User: What surface does this nanobody cover on the chemotaxis protein CheE from Brevundimonas sp.?

Target: MSAVRKIYRTSPLAEKMAEPGGITVEEALTQAEAGLASHYDEAMATIRQRLSRLEYLAAEQRPETTAEVYAVAEKLLDLAGFFDTGPLHPAVSSLCDITDHMLHAGRWNWEAVTLHVTAMRLILEGGCRDDAASITLLQGLSRLTGHLRQERPAGA

Starting nanobody: QVKLQQSGGGLVQPGGSLRLSCAASESISSALALGWYRQAPGNQRELVATISQDGGTFYADSVKGRFTISRDNAKNTVYLQMNNLEPGDTAVYYCNLLRVGDDDLLRLYWGQGTQVTVSS

The predicted pose of the binder on its target:
């Protein structure tokens, strides 16, 4: 299972379980949908938990936690990429990419982290919809990361 | 540069109410989101409520049904109405505002914080 694979919504398995031998097709459909819904709900709870951790780290801004920011973002990306999280996935991917860049460049920018986690929270609590607000947030993150990648590394 | 001026905090008994205000120095109609956060001593800062540009609201589970975020674009002000307050609501409350700046970069502005104390 790829951490970067996108699944924008849970798909019912019912269409592929059309040949009942001992349970009805309707029973099989209901069981499959319940299982997928339970896993999605658990994934979203974990996503919220990891986002809360990122928000905490962004508020404290301790230099020794920068590698943890990247590590938590990577774990969040695994879930956001696997389940249908809409625009949350590219927002998390942006955070992973920019924090990896900042760690390698030796230049860390806490405002970039704060802006990413703020955008991620707004997208998440807006229902992960591909709406005008989410599009504007993602464009803003893209411009921010483009700006930061043009900055010279520390010690240059 | 957007400046956020907070007011409305204070000391209140359990079960009481307070309304926090956060006035912006510039129009809030184009803000992508406005929010309220809180931080108790020894705890991490946590999101309390947000209101997006299109009016959608979010509330932390700990405050749902008791707190209401609202905004008045004509007064450039966002509010947090806090009802049925509990000792666990004691914290410094911060408002923030997210927008796209004149340089096309995302900008996040914070208010100065206001103390809310719920104590018998």

Reply: It covers a helical face where leucines such as Leu115, Leu122 and Leu141 lie among polar residues, including Glu125 and Arg143. Numbering is sequential along each chain, not an antibody scheme. All structures here, and all verdicts on binding, come from computation rather than measurement.

User: The first round is Val100Leu + Arg107Glu, in CDR3. Val100 grazes the target's Thr136, and Arg107 its Glu111 and Leu115. What happens?

Reply: The predicted effect is strongly negative. Leu100 only brushes Thr136 and Gly140, and Glu107 only Leu115. Reversing the charge near Glu111 may hurt, but the two substitutions cannot be separated.

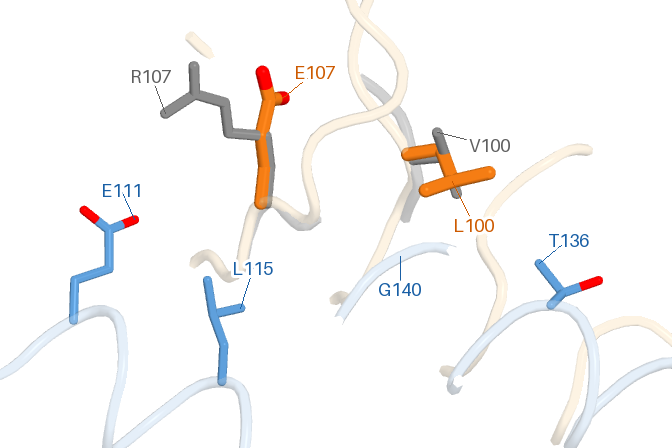
Val100Leu + Arg107Glu near Glu111, Leu115, Thr136 and Gly140, with old side chains gray, new ones orange and target residues blue. Throughout, dashed lines are the polar contacts of just the one model drawn; some don't hold up in repeat predictions, and the text doesn't count them.

User: What about Phe58His + Leu105Tyr? Phe58, in CDR2, rests on the target's Glu125, and Leu105, in CDR3, on its Arg143 and His147.

Reply: This is a poorer predicted binder than the start. Both positions keep their partners, and His58 adds a hydrogen bond to Glu125. Making either side chain more polar may cost more than that bond returns.

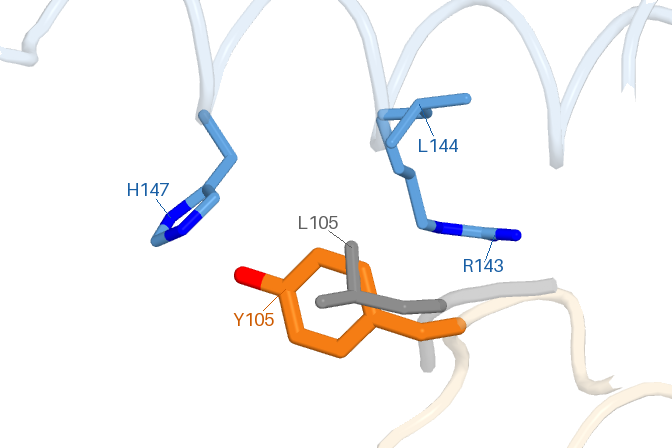
Leu105Tyr beside the target's Arg143, Leu144 and His147.

User: And Leu108Phe? This CDR3 leucine lightly touches the target's Thr114, Leu115 and Thr118.

Reply: It underperforms badly in silico, and the nanobody cannot be placed reliably. Perhaps the ring does not fit there.

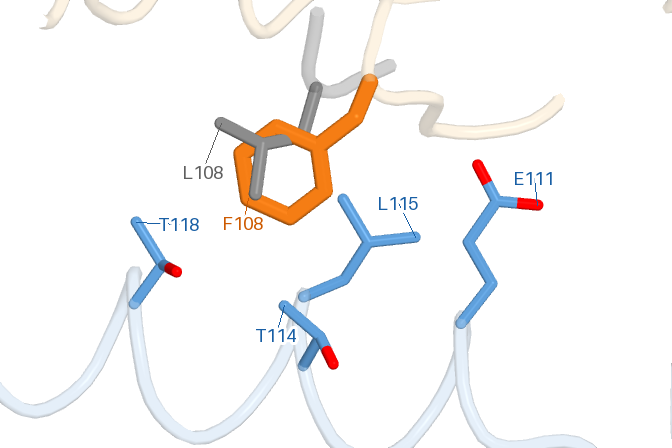
Leu108Phe near the target's Glu111, Thr114, Leu115 and Thr118.

User: How does Asp104Tyr fare? Asp104, in CDR3, just reaches the target's Arg143.

Reply: It is predicted to bind more tightly and becomes the current lead. Tyr104 lies against Arg143, although the binder's Leu105 loses His147. An aromatic ring suits arginine's long, flat-tipped side chain, which may explain the gain.

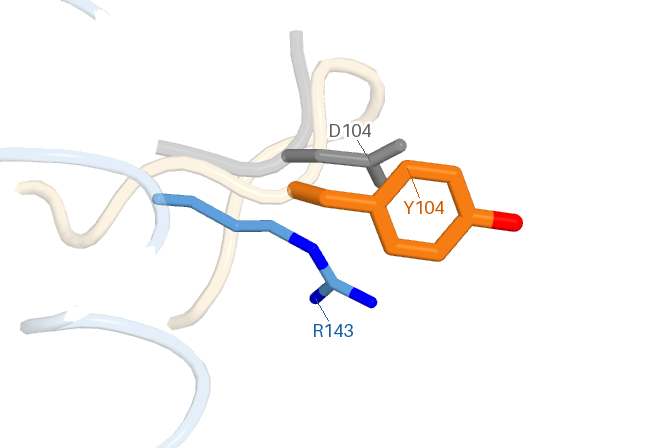
Asp104Tyr beside the target's Arg143.

User: Next is Leu106Lys, where the CDR3 leucine nestles against the target's Leu115, Gly140 and Leu141.

Reply: The variant is a far poorer predicted binder, with no dependable docked position. Burying a charge in this hydrophobic patch is probably costly.

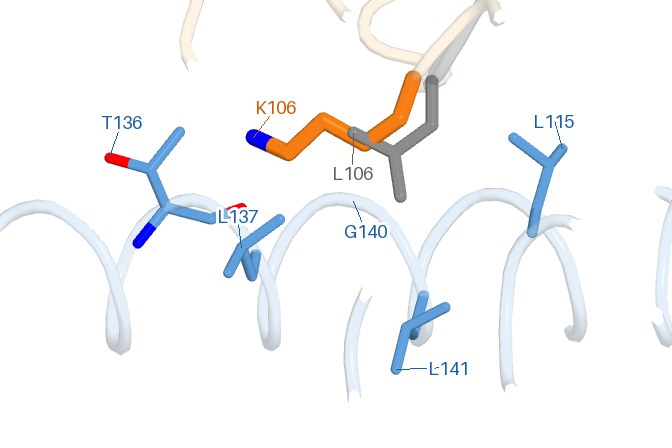
Leu106Lys laid onto the earlier design's pose, near the target's Leu115, Gly140 and Leu141.

User: What about Leu32Gln + Tyr104Arg? Leu32, in CDR1, contacts the target's Thr136 and Leu137, and Tyr104 its Arg143.

Reply: The predicted effect is negative, so Tyr104 stays. Both positions keep their partners and the binder's Leu105 regains His147, but Arg104 puts a positive charge beside Arg143. Repulsion, or a polar glutamine against Leu137, could be responsible.

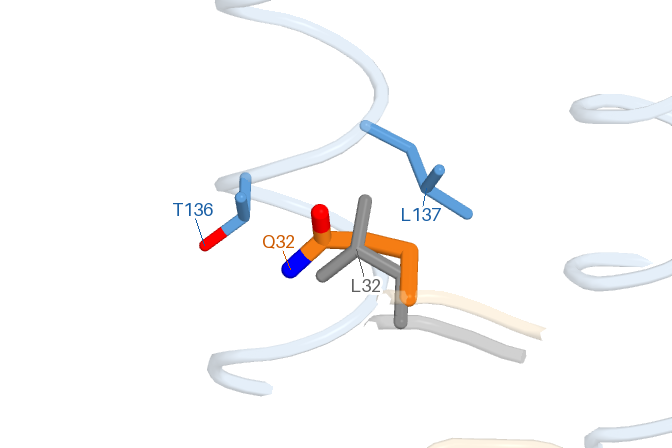
Leu32Gln beside the target's Thr136 and Leu137.

User: What does Leu108Phe do with Tyr104 present? Leu108 still skims the target's Thr114, Leu115 and Thr118.

Reply: Again it is predicted to bind far more weakly, and no reliable complex emerges. A lightly touching residue does not necessarily have room to grow.

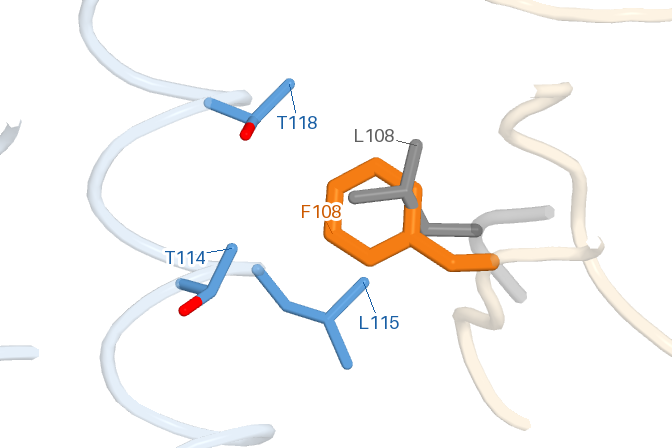
Leu108Phe near the target's Thr114, Leu115 and Thr118.

User: And Val100Phe, replacing the valine that grazes the target's Thr136?

Reply: It outperforms the current lead in silico and takes its place. Phe100 spreads across Thr136, Gly140 and Arg143. Elsewhere in the binder, Leu105 recovers His147 and Tyr104 eases away from Arg143. Glycine has no side chain, so the ring probably fills open space on the helix that valine cannot reach.

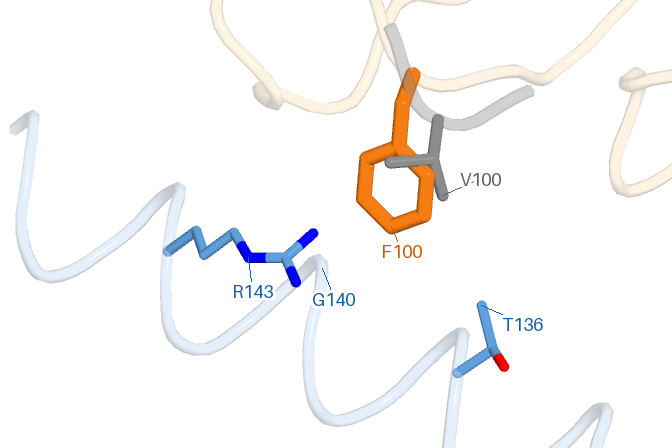
Val100Phe beside the target's Thr136, Gly140 and Arg143.

User: Now Tyr104Asp + Arg107Lys. Tyr104 only brushes the target's Arg143, and Arg107 its Glu111 and Leu115.

Reply: The predicted effect is positive, and both substitutions join the current lead. Asp104 forms a backbone hydrogen bond with Arg143, Lys107 grazes Leu115, and the framework's Gln44 gains a hydrogen bond to the backbone of the target's Ser52. With Phe100 against Arg143, tyrosine may have become redundant, though neither substitution can be credited alone.

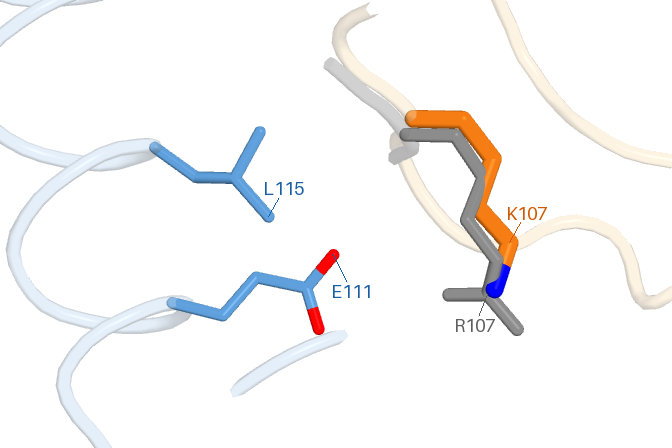
Arg107Lys near the target's Glu111 and Leu115.

User: How about Leu32His? Leu32 now rests on the target's Thr136.

Reply: That variant is predicted to bind more weakly. His32 reaches Ala133, Thr136 and Leu137, but the binder's Gln44 loses its bond to Ser52. As with glutamine, a polar side chain may suit this largely nonpolar spot less well.

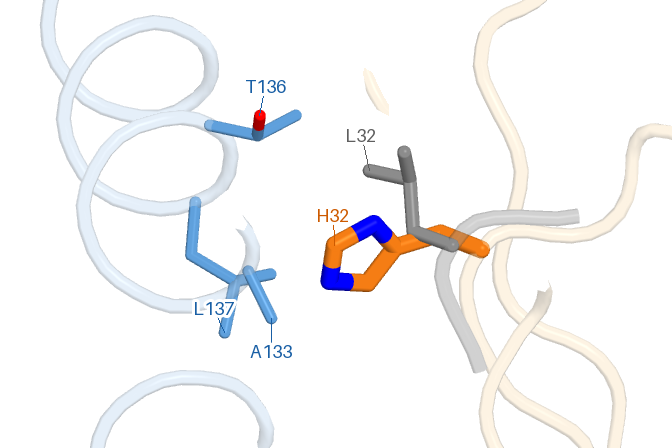
Leu32His beside the target's Ala133, Thr136 and Leu137.

User: What follows from Phe100Pro, given that Phe100 covers the target's Thr136, Gly140 and Arg143?

Reply: The predicted effect is strongly negative. Pro100 makes no consistent target contact. The binder's Leu32 regains Leu137, while its Asp54 sits near the like-charged Asp131. Losing the ring probably matters, and proline may also distort the loop.

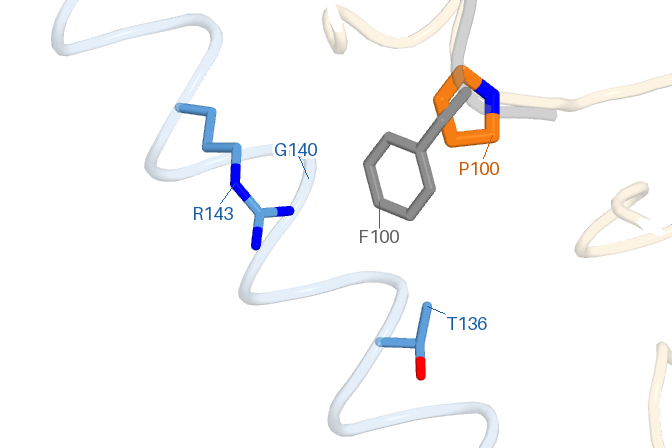
Phe100Pro near the target's Thr136, Gly140 and Arg143.

User: And Phe58Arg, where the ring lies on the target's Glu125?

Reply: It underperforms in silico. Arg58 contacts Glu125 and Gly126 but also approaches the target's Arg129, whose positive charge may offset any attraction to the glutamate.

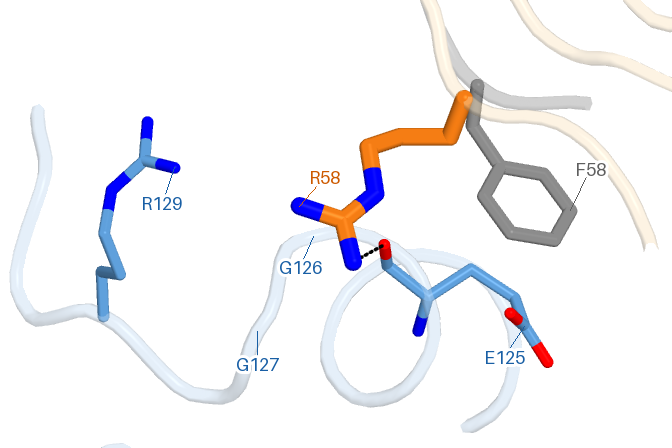
Phe58Arg near the target's Glu125, Gly126 and Arg129.

User: What about Leu105Thr? Leu105 leans on the target's Arg143 and His147.

Reply: It is a much poorer predicted binder. Thr105 keeps only His147, and the bond from the binder's Gln44 to Ser52 disappears. Threonine seems too short and polar to cover the same surface.

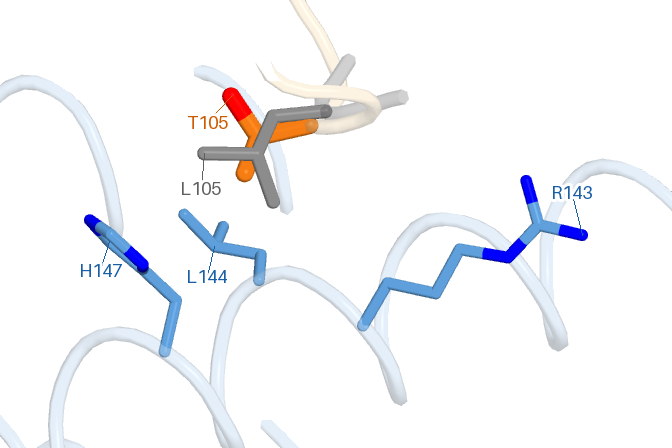
Leu105Thr beside the target's Arg143, Leu144 and His147.

User: Next is Phe58Met + Leu106Phe. Phe58 meets the target's Glu125, and Leu106 its Leu115, Gly140 and Leu141.

Reply: The pair is predicted to bind more weakly. Both positions retain their partners, and Phe106 adds Leu137. The contacts explain neither the decline nor which substitution causes it.

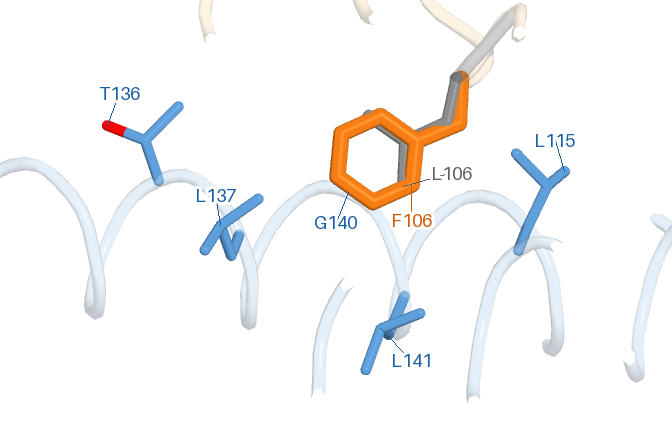
Leu106Phe among the target's Leu115, Leu137, Gly140 and Leu141.

User: How does Leu106Arg do, replacing the leucine against the target's Leu115, Gly140 and Leu141?

Reply: It underperforms severely in silico, leaving the binding position uncertain. Like lysine, arginine probably brings charge where the target offers little to compensate.

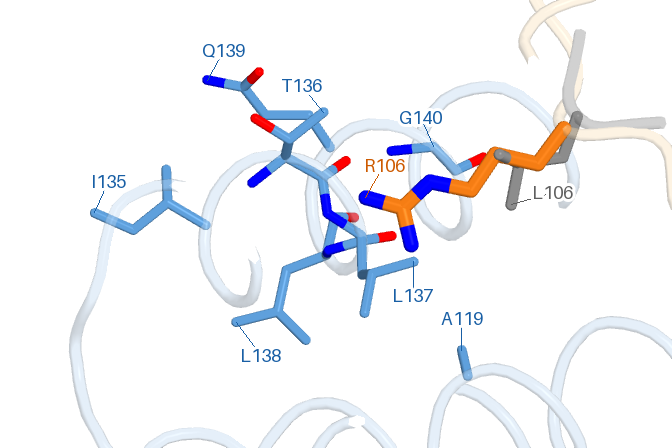
Leu106Arg laid onto the earlier design's pose, near the target's Thr136, Leu137 and Gly140.

User: And Leu106Ser, at that same contact with Leu115, Gly140 and Leu141?

Reply: The predicted effect is strongly negative. Ser106 keeps Leu115 and Gly140 but loses Leu141, and the binder's Ala33 comes off Leu122. Serine is uncharged, so the site seems to need hydrophobic bulk as well as neutrality.

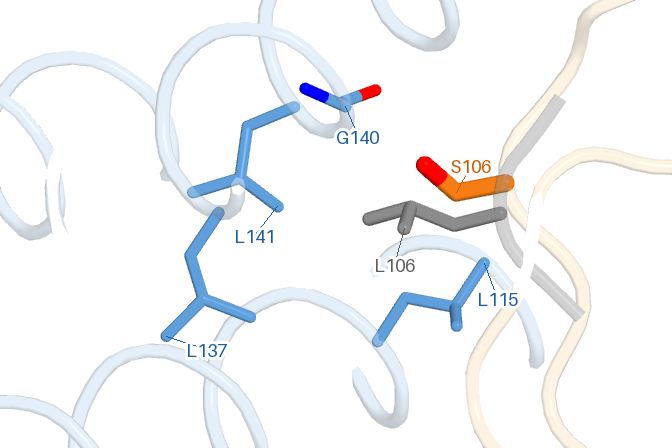
Leu106Ser near the target's Leu115, Leu137, Gly140 and Leu141.

User: Which design is best overall?

Reply: The one from round nine, which differs from the start by Val100Phe + Arg107Lys, since position 104 returns to aspartate. It is a far better predicted binder than the start, with a confidently modelled interface.

Final nanobody: QVKLQQSGGGLVQPGGSLRLSCAASESISSALALGWYRQAPGNQRELVATISQDGGTFYADSVKGRFTISRDNAKNTVYLQMNNLEPGDTAVYYCNLLRFGDDDLLKLYWGQGTQVTVSS

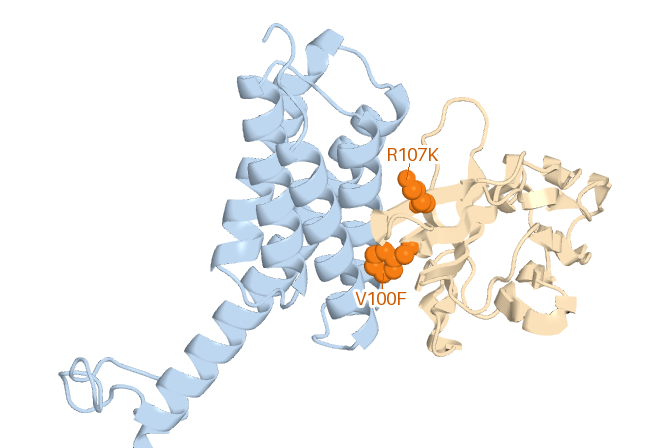
The whole final complex, with the target pale blue, the binder pale orange and side chains that differ from the start as orange spheres.

User: So what does this target want from a binder?

Reply: The predictions favor a largely hydrophobic CDR3: Phe100 over the target's Thr136, Gly140 and Arg143, Leu105 against Arg143 and His147, Leu106 on Leu115, Gly140 and Leu141, and Leu108 by Thr118. Asp104 and Lys107 suit this arrangement, though their evidence comes as a pair.

Outside CDR3, they favor keeping Leu32 on the target's Thr136 and Phe58 on its Glu125. The binder's Ala33, Gln44, Leu47 and Thr50 also make contact but are never varied.

They disfavor charged or small polar side chains at binder position 106, threonine at 105, phenylalanine at 108, proline at 100, histidine at 32 and arginine at 58. Paired substitutions also suggest caution with arginine at 104 and glutamate at 107. Extra contacts alone do not ensure tighter predicted binding.